# Fitting a minibinder to a transhydrogenase subunit

The starting design was a 92-residue minibinder that laid a strand and a helix against the NAD/NADP transhydrogenase alpha subunit from Bacillales. None of the binders described here was made or assayed, and all structures and effects on binding are predictions.

Target sequence, possibly a single domain of the subunit: MKCIAVYTNSFELFSDIFEQVINTPLADNEEKVIEGITVSESGEVPQNYIDKMKTKTEVVVMKVKDSDITILQHRDVFEIFLPEKEKVVMS

Starting binder: STITFELQNGEEIEIQIDVDVNKVSEEDMEKMIAEKNKILDEELARRAKKLSPEEARILEREIQFIKVVVKYYVRKYFRIAKAALELRRALQ

A model of the two together, with the target as the first chain:
């Protein structure tokens, strides 16, 4: 699964750029700045990464069931987990 | 259209988003976003009554995530509805 990291701890800023982040193409390991916020794509993420992160203090996770999108926050980073590009077309 | 959100504790929240193709102004969109935010705030208040302070803080953050996603889908659905209306008028 594809992971996009958004480097901010502000829900307001995260909300403001979420649409742009989702719609901005990023190559593997690519980094861009969107409205002053650094956004990076991580390549392949282990399937159990989210489950491991849930055991950590101050991790918050929410899943959008129908699109198979997961949002996770840990400290100063929001992470958006997307299905592979082939699967994302479905939603 | 219904969007289902799964919380950390396994519970779900459903948000219904239906856009009237005849009400596609920016004002209509902002009004719907505000309506969904109010629904989510009420859902938070209702569920938090049974939670520890720590559980309530987690739920509050999850509700904030849901608000971000709901805003995204409301805006997406409004753009689709507006484009469909414009196409219909162009073909008349």
């Amino acid at each position: 699964m594809k992971c996009i990291a958004v480097y901010t701890n502000s829900f307001e800023l995260f909300s403001d750029i979420f649409e742009q982040v989702i719609n901005t193409p990023l190559a593997d390991n690519e980094e861009k700045v969107i409205e002053g916020i650094t956004v990076s794509e991580s390549g392949e993420v282990p399937q159990n990464y989210i489950d491991k992160m849930k055991t950590k203090t101050e991790v918050v996770v929410m899943k959008v069931k129908d699109s198979d999108i997961t949002i996770l926050q840990h400290r100063d980073v929001f992470e958006i987990f997307l299905p592979e590009k082939e699967k994302v077309v479905m939603s | 259209s219904t969007i289902t959100f799964e919380l950390q504790n396994g519970e779900e929240i459903e948000i219904q988003i239906d856009v009237d193709v005849n009400k596609v102004s920016e004002e209509d969109m902002e009004k719907m976003i505000a309506e969904k935010n109010k629904i989510l705030d009420e859902e938070l208040a209702r569920r938090a009554k049974k939670l520890s302070p720590e559980e309530a803080r987690i739920l509050e953050r999850e509700i904030q995530f849901i608000k971000v996603v709901v805003k995204y889908y409301v805006r997406k659905y409004f753009r689709i509805a507006k484009a469909a209306l414009e196409l219909r008028r162009a073909l008349q």

The binder's first strand paired with a target strand, Thr4 and Glu6 making backbone hydrogen bonds to target Lys65 and Lys63. Glu12, on the second strand, formed a salt bridge with target Lys65. From the second helix, Phe65, Val68, Val69 and Tyr72 covered a largely hydrophobic surface that included target Phe11, Phe18, Met62 and Val64. Farther along, Arg75 and Arg79 paired with target Glu19.

Each candidate was made from, and compared with, the best design so far, called the parent.

## Along the binding helix

Replacing tyrosine 72 with alanine was strongly disfavored by the calculation. The ring had lain against target Phe18, Glu19 and Ile22. Alanine still touched these residues, and neighboring binder side chains picked up contacts with them, but a methyl group probably buried too little of the surface.

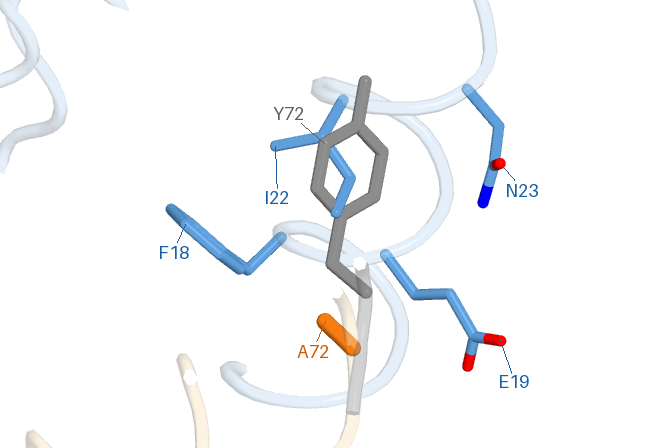
Tyrosine 72 to alanine, with the old side chain in gray, the new one in orange, and target Phe18, Glu19, Ile22 and Asn23 in blue. These views use one predicted model apiece and draw its polar contacts as dashes; a bond that most other predictions lack is treated as absent in the text.

Changing arginine 61 to threonine improved predicted binding. Both side chains rested on target Phe11 and Val60, and a short, uncharged residue may suit these nonpolar partners better. Binder Phe65 also gained contact with target Val61 and Leu72, while Gln8 left target Val60. This candidate became the parent.

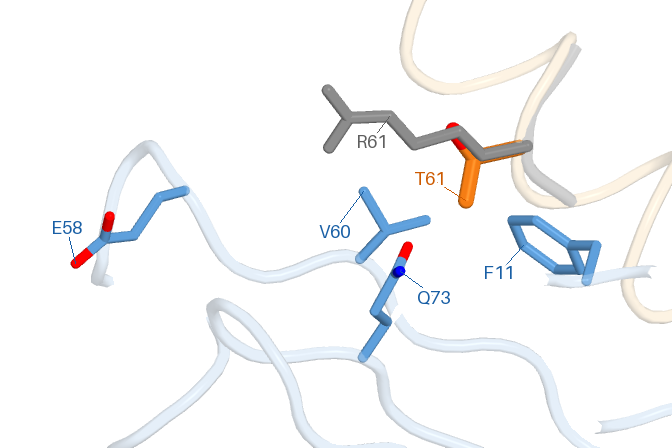
Arginine 61 to threonine, beside target Phe11, Glu58, Val60 and Gln73.

The next candidate combined glutamate 14 to glutamine with isoleucine 66 to alanine, and the modelled interface improved. Position 14, on the second strand, had no persistent target contact in either form. Ala66 touched target Met62 as isoleucine had, so the contacts did not reveal which replacement mattered. Both were carried forward.

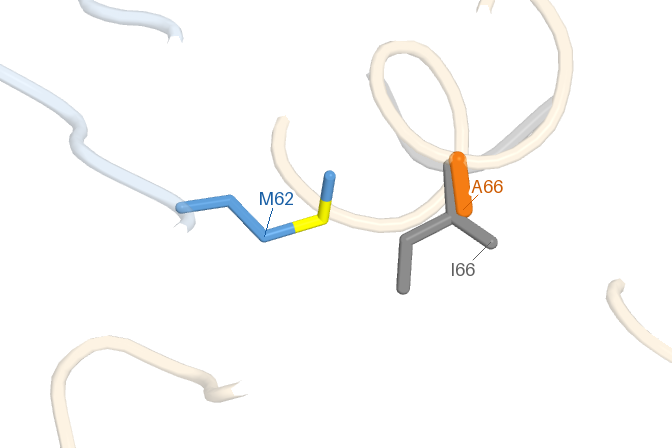
Isoleucine 66 to alanine, next to target Met62.

Returning alanine 66 to isoleucine, with Gln14 retained, reduced predicted binding. This isolated position 66 and showed that alanine contributed in its own right. Either residue reached target Met62, but the branched isoleucine may crowd it, and alanine is also the better helix former. The parent kept Ala66.

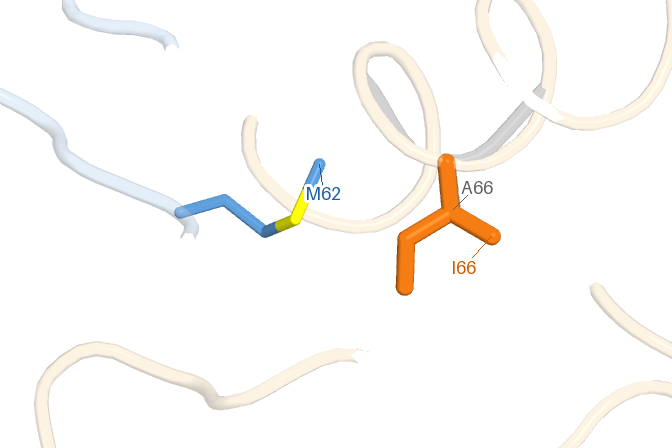
Alanine 66 to isoleucine, next to target Met62.

## The paired strands and the adjoining hydrophobic surface

Shortening glutamate 6 to aspartate was predicted to be harmful. The backbone hydrogen bond to target Lys63 and the contact with target Lys65 both survived, leaving no obvious cause at the interface. Aspartate's weaker preference for strands is one possibility.

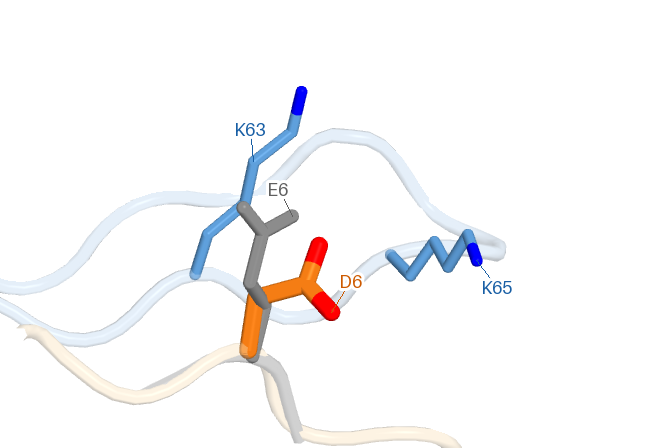
Glutamate 6 to aspartate, with target Lys63 and Lys65.

Isoleucine 3 to histidine, together with phenylalanine 65 to methionine, left predicted binding essentially unchanged. Ile3 had only grazed target Val64 and Asp66, whereas histidine hydrogen-bonded to the aspartate. Met65 preserved much of the ring's footprint but lost target Val61 and Phe78. A gain may have offset a loss, or both replacements may have been neutral. Neither was adopted.

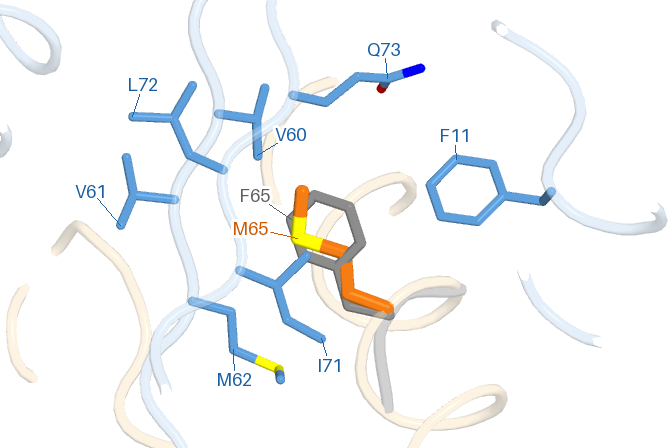
Phenylalanine 65 to methionine, among target Phe11, Val60, Val61, Met62, Ile71, Leu72 and Gln73.

With glutamate 6 changed to lysine, the design was less likely to bind, by the model. The backbone pairing held, and binder Gln8 and Glu12 even added contacts. The replacement did, however, put a positive charge beside target Lys63 and Lys65, where repulsion could outweigh those gains.

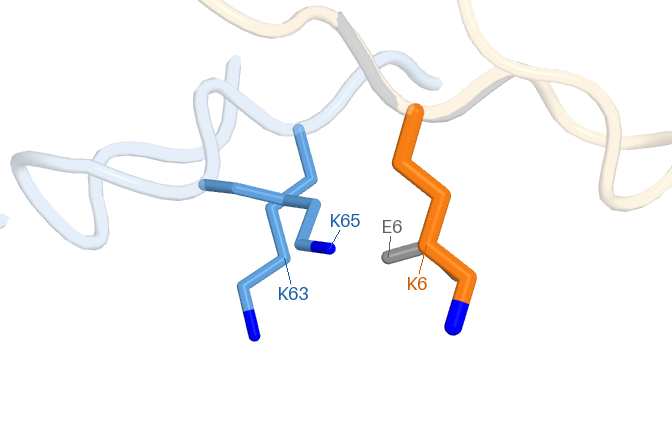
Glutamate 6 to lysine, with target Lys63 and Lys65.

The calculation disfavored a candidate carrying leucine 7 to methionine and glutamate 12 to aspartate. Leu7 had brushed target Met62, while methionine found no lasting partner. Asp12 maintained the salt bridge to target Lys65. These small differences did not clearly explain the result or implicate either replacement alone.

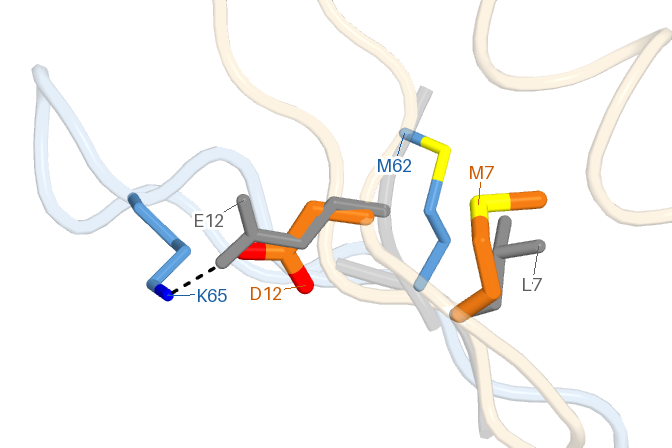
Leucine 7 to methionine and glutamate 12 to aspartate, near target Met62 and Lys65.

## The helix face and its charged borders

When alanine 66 to methionine was paired with valine 68 to tryptophan, the modelled interface deteriorated sharply. Met66 stayed on target Met62. Trp68 kept valine's partners, target Phe14, Ser15 and Phe18, and extended to target Ile71 and Ile80. Meanwhile, binder Tyr72 lost its contact with target Glu19, and Arg79 lost its salt bridge to the same residue. The added bulk may have shifted the helix, making local contacts at the expense of distant ones.

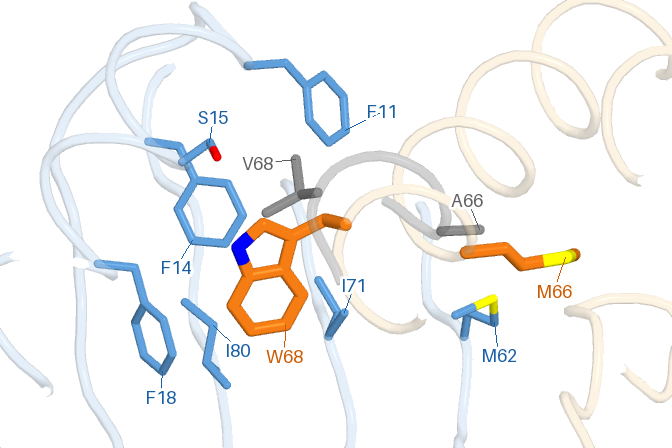
Alanine 66 to methionine and valine 68 to tryptophan, with target Phe14, Ser15, Phe18, Met62, Ile71 and Ile80.

Arginine 75 to lysine was predicted to be harmless, though it brought no advantage. Lysine lay against target Glu19 and preserved the salt bridge, suggesting that either positive side chain could serve. The parent retained arginine.

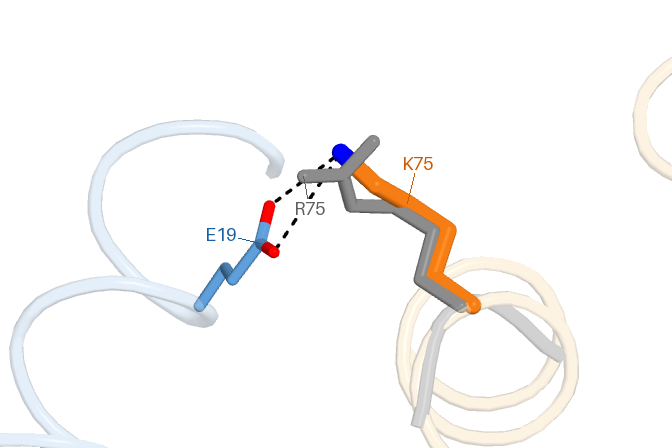
Arginine 75 to lysine, opposite target Glu19.

Exchanging phenylalanine 65 for asparagine greatly reduced predicted binding. The ring had reached from target Phe11 across the strands bearing target Met62, Ile71 and Phe78. Asparagine touched only target Met62 and Ile71. Unlike the methionine tried earlier, this short, polar side chain probably left much of the hydrophobic site unfilled.

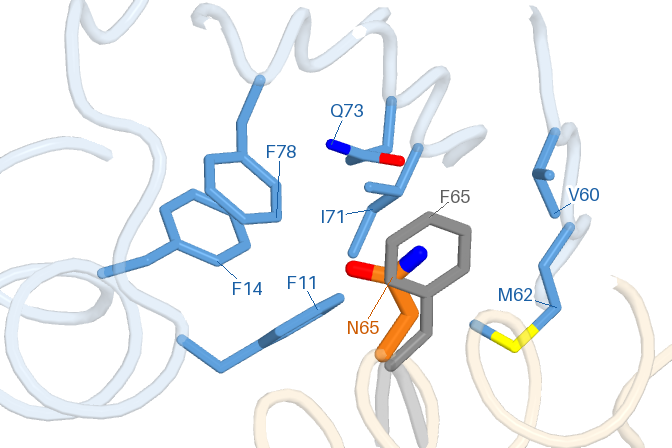
Phenylalanine 65 to asparagine, among target Phe11, Phe14, Val60, Met62, Ile71, Gln73 and Phe78.

On the bordering strand, glutamate 6 to tyrosine was predicted to be very harmful. Tyrosine kept the backbone hydrogen bond and leaned on target Lys63 and Lys65, but binder Glu12 lost its salt bridge to the latter. Taken with the aspartate and lysine candidates, this suggested that position 6 benefited from both the charge and the reach of glutamate.

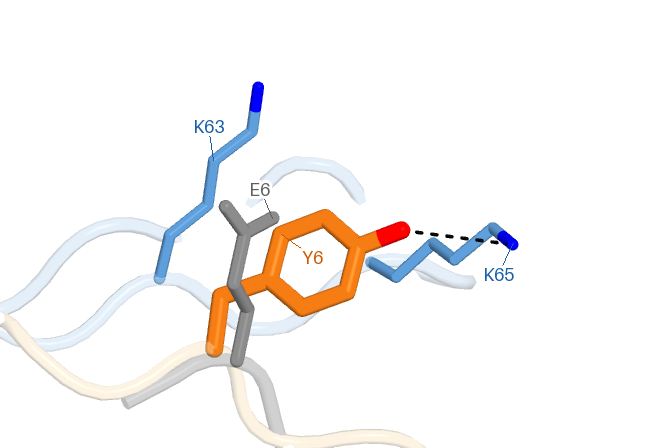
Glutamate 6 to tyrosine, with target Lys63 and Lys65.

## Where helix meets helix

Valine 68 to glutamine made the design much less likely to bind, by the model. Glutamine remained against target Ser15 and Phe18 but lost target Phe14, and binder Phe65 slipped away from target Val61. Burying an amide beside aromatic rings probably cost favorable interactions with water.

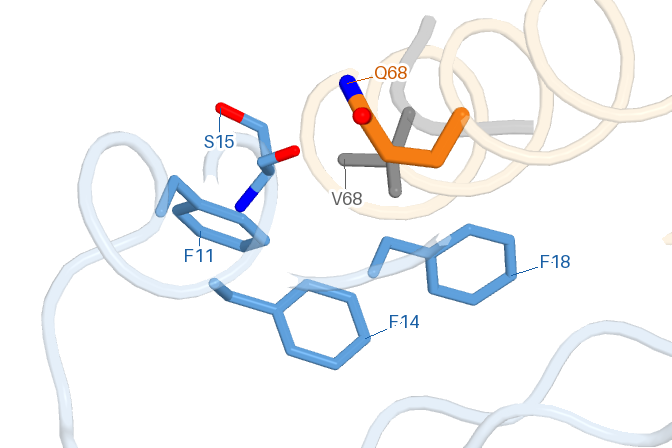
Valine 68 to glutamine, facing target Phe11, Phe14, Ser15 and Phe18.

Valine 68 to phenylalanine was disfavored by the calculation, though less severely than glutamine. The ring reached target Phe11 but gave up target Phe18, and binder Phe65 lost target Val61 and Leu72. Hydrophobicity alone seemed insufficient here, perhaps because a large side chain disturbed the fit of its neighbor.

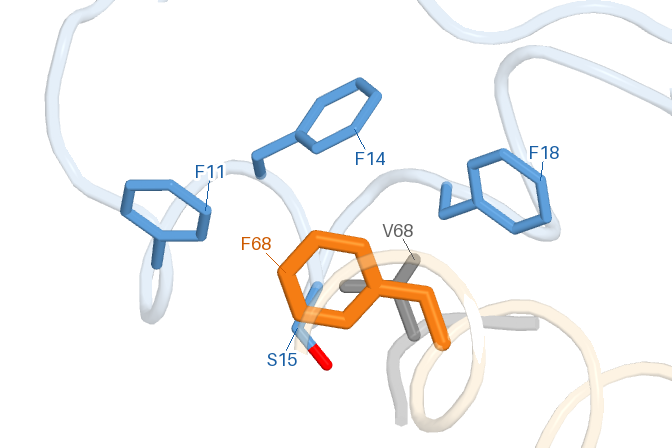
Valine 68 to phenylalanine, facing target Phe11, Phe14, Ser15 and Phe18.

## Across the target's strands and helix

Combining threonine 61 to methionine with alanine 66 to isoleucine greatly reduced predicted binding. Met61 still met target Phe11 and Val60, and Ile66 met target Met62, but binder Phe65 lost target Leu72. Isoleucine alone had carried a smaller penalty, so methionine probably added to it, consistent with a preference for a short residue at position 61.

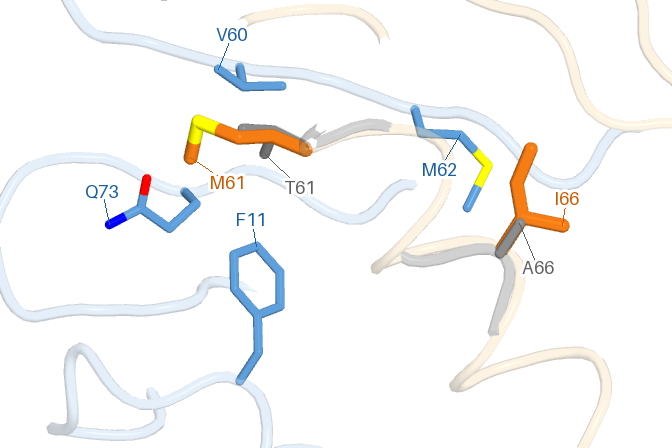
Threonine 61 to methionine and alanine 66 to isoleucine, near target Phe11, Val60, Met62 and Gln73.

Isoleucine 58 to tyrosine with lysine 76 to glutamine left the modelled interface about as favorable as before. Tyr58 kept the contact with target Val60 and added a hydrogen bond to the backbone of target Glu58, while position 76 only skimmed the target in either form. The new bond may simply have replaced one to water. The parent was retained.

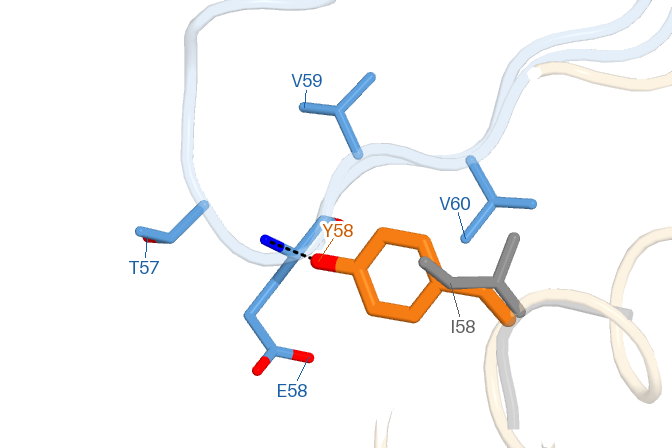
Isoleucine 58 to tyrosine, beside target Thr57, Glu58, Val59 and Val60.

A candidate with glutamate 12 to alanine and valine 68 to glutamate was strongly disfavored by the calculation. Ala12 could not form the salt bridge to target Lys65. Glu68 hydrogen-bonded to target Ser15 but lost target Phe14 and brought a charge against target Phe11 and Phe18. Either replacement could have been costly, and their shares could not be separated.

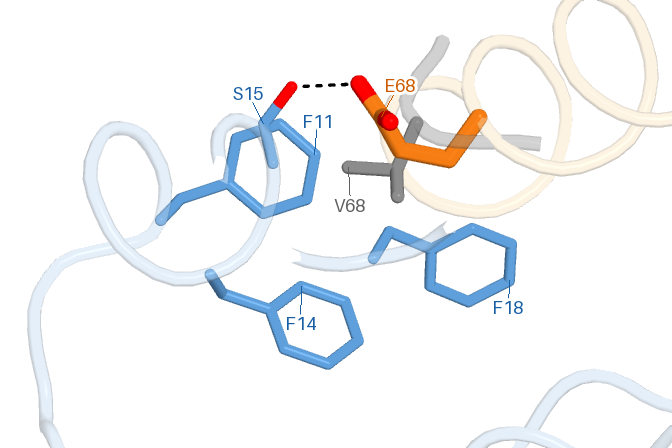
Valine 68 to glutamate, facing target Phe11, Phe14, Ser15 and Phe18.

With glutamine 8 to methionine and valine 69 to tryptophan, the modelled interface deteriorated markedly. Met8 touched target Val60 but gave up the hydrogen bond to the backbone of target Val61. Trp69 spread beyond target Val64 to target Phe18, Ile69 and Ile71, while binder Ile58 and Glu62 came off target Val60. The large ring may have wedged the helix away, although the missing hydrogen bond could also have contributed.

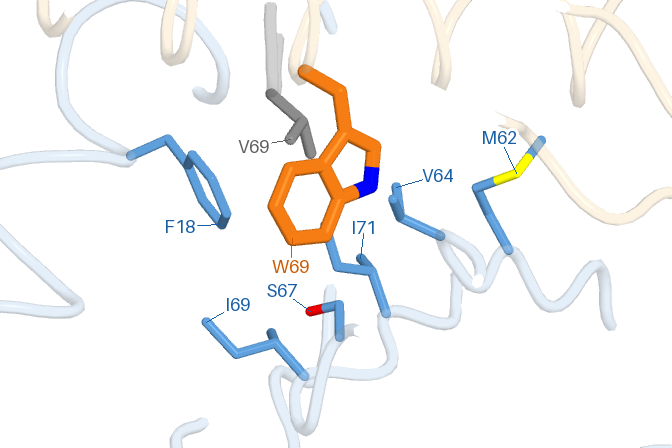
Valine 69 to tryptophan, among target Phe18, Met62, Val64, Ser67, Ile69 and Ile71.

## The interface as a whole

The best design was the third candidate, carrying glutamate 14 to glutamine, arginine 61 to threonine and isoleucine 66 to alanine. Its predicted binding was much improved over the start, and its interface was modelled with confidence.

Final binder: STITFELQNGEEIQIQIDVDVNKVSEEDMEKMIAEKNKILDEELARRAKKLSPEEARILETEIQFAKVVVKYYVRKYFRIAKAALELRRALQ

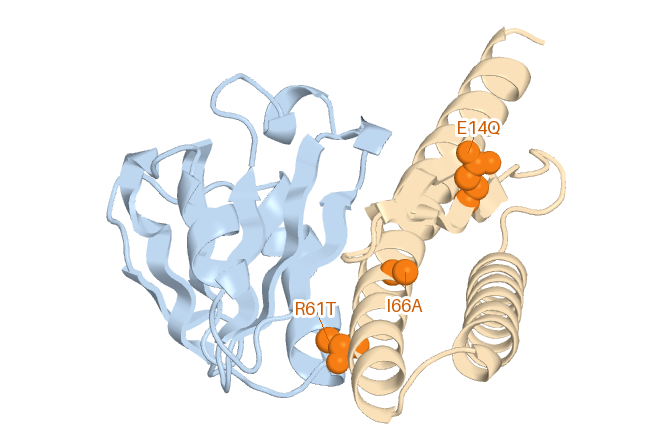
The final complex, with the target in pale blue, the binder in pale orange, and side chains that differ from the start as orange spheres.

For this target, the predictions favored a helix with large hydrophobic side chains set among small ones. Binder Phe65 covered the surface around target Met62 and Ile71, and Tyr72 covered target Phe18 and Ile22. Methionine was tolerated at position 65, though it was tried only alongside His3. Around these anchors, the model preferred threonine at 61, alanine at 66 and the compact, nonpolar valine at 68.

At the borders, the favored design paired its first strand with the target, placed Glu6 and Glu12 near target Lys65, and offered positive side chains at 75 and 79 to target Glu19. The predictions argued against small residues at the anchors, bulk or polarity at 68, and loss of glutamate's length or charge at 6. Less certainly, because the evidence came from paired replacements, they also argued against enlarging Val69 or giving up the polar contacts of Gln8 and Glu12.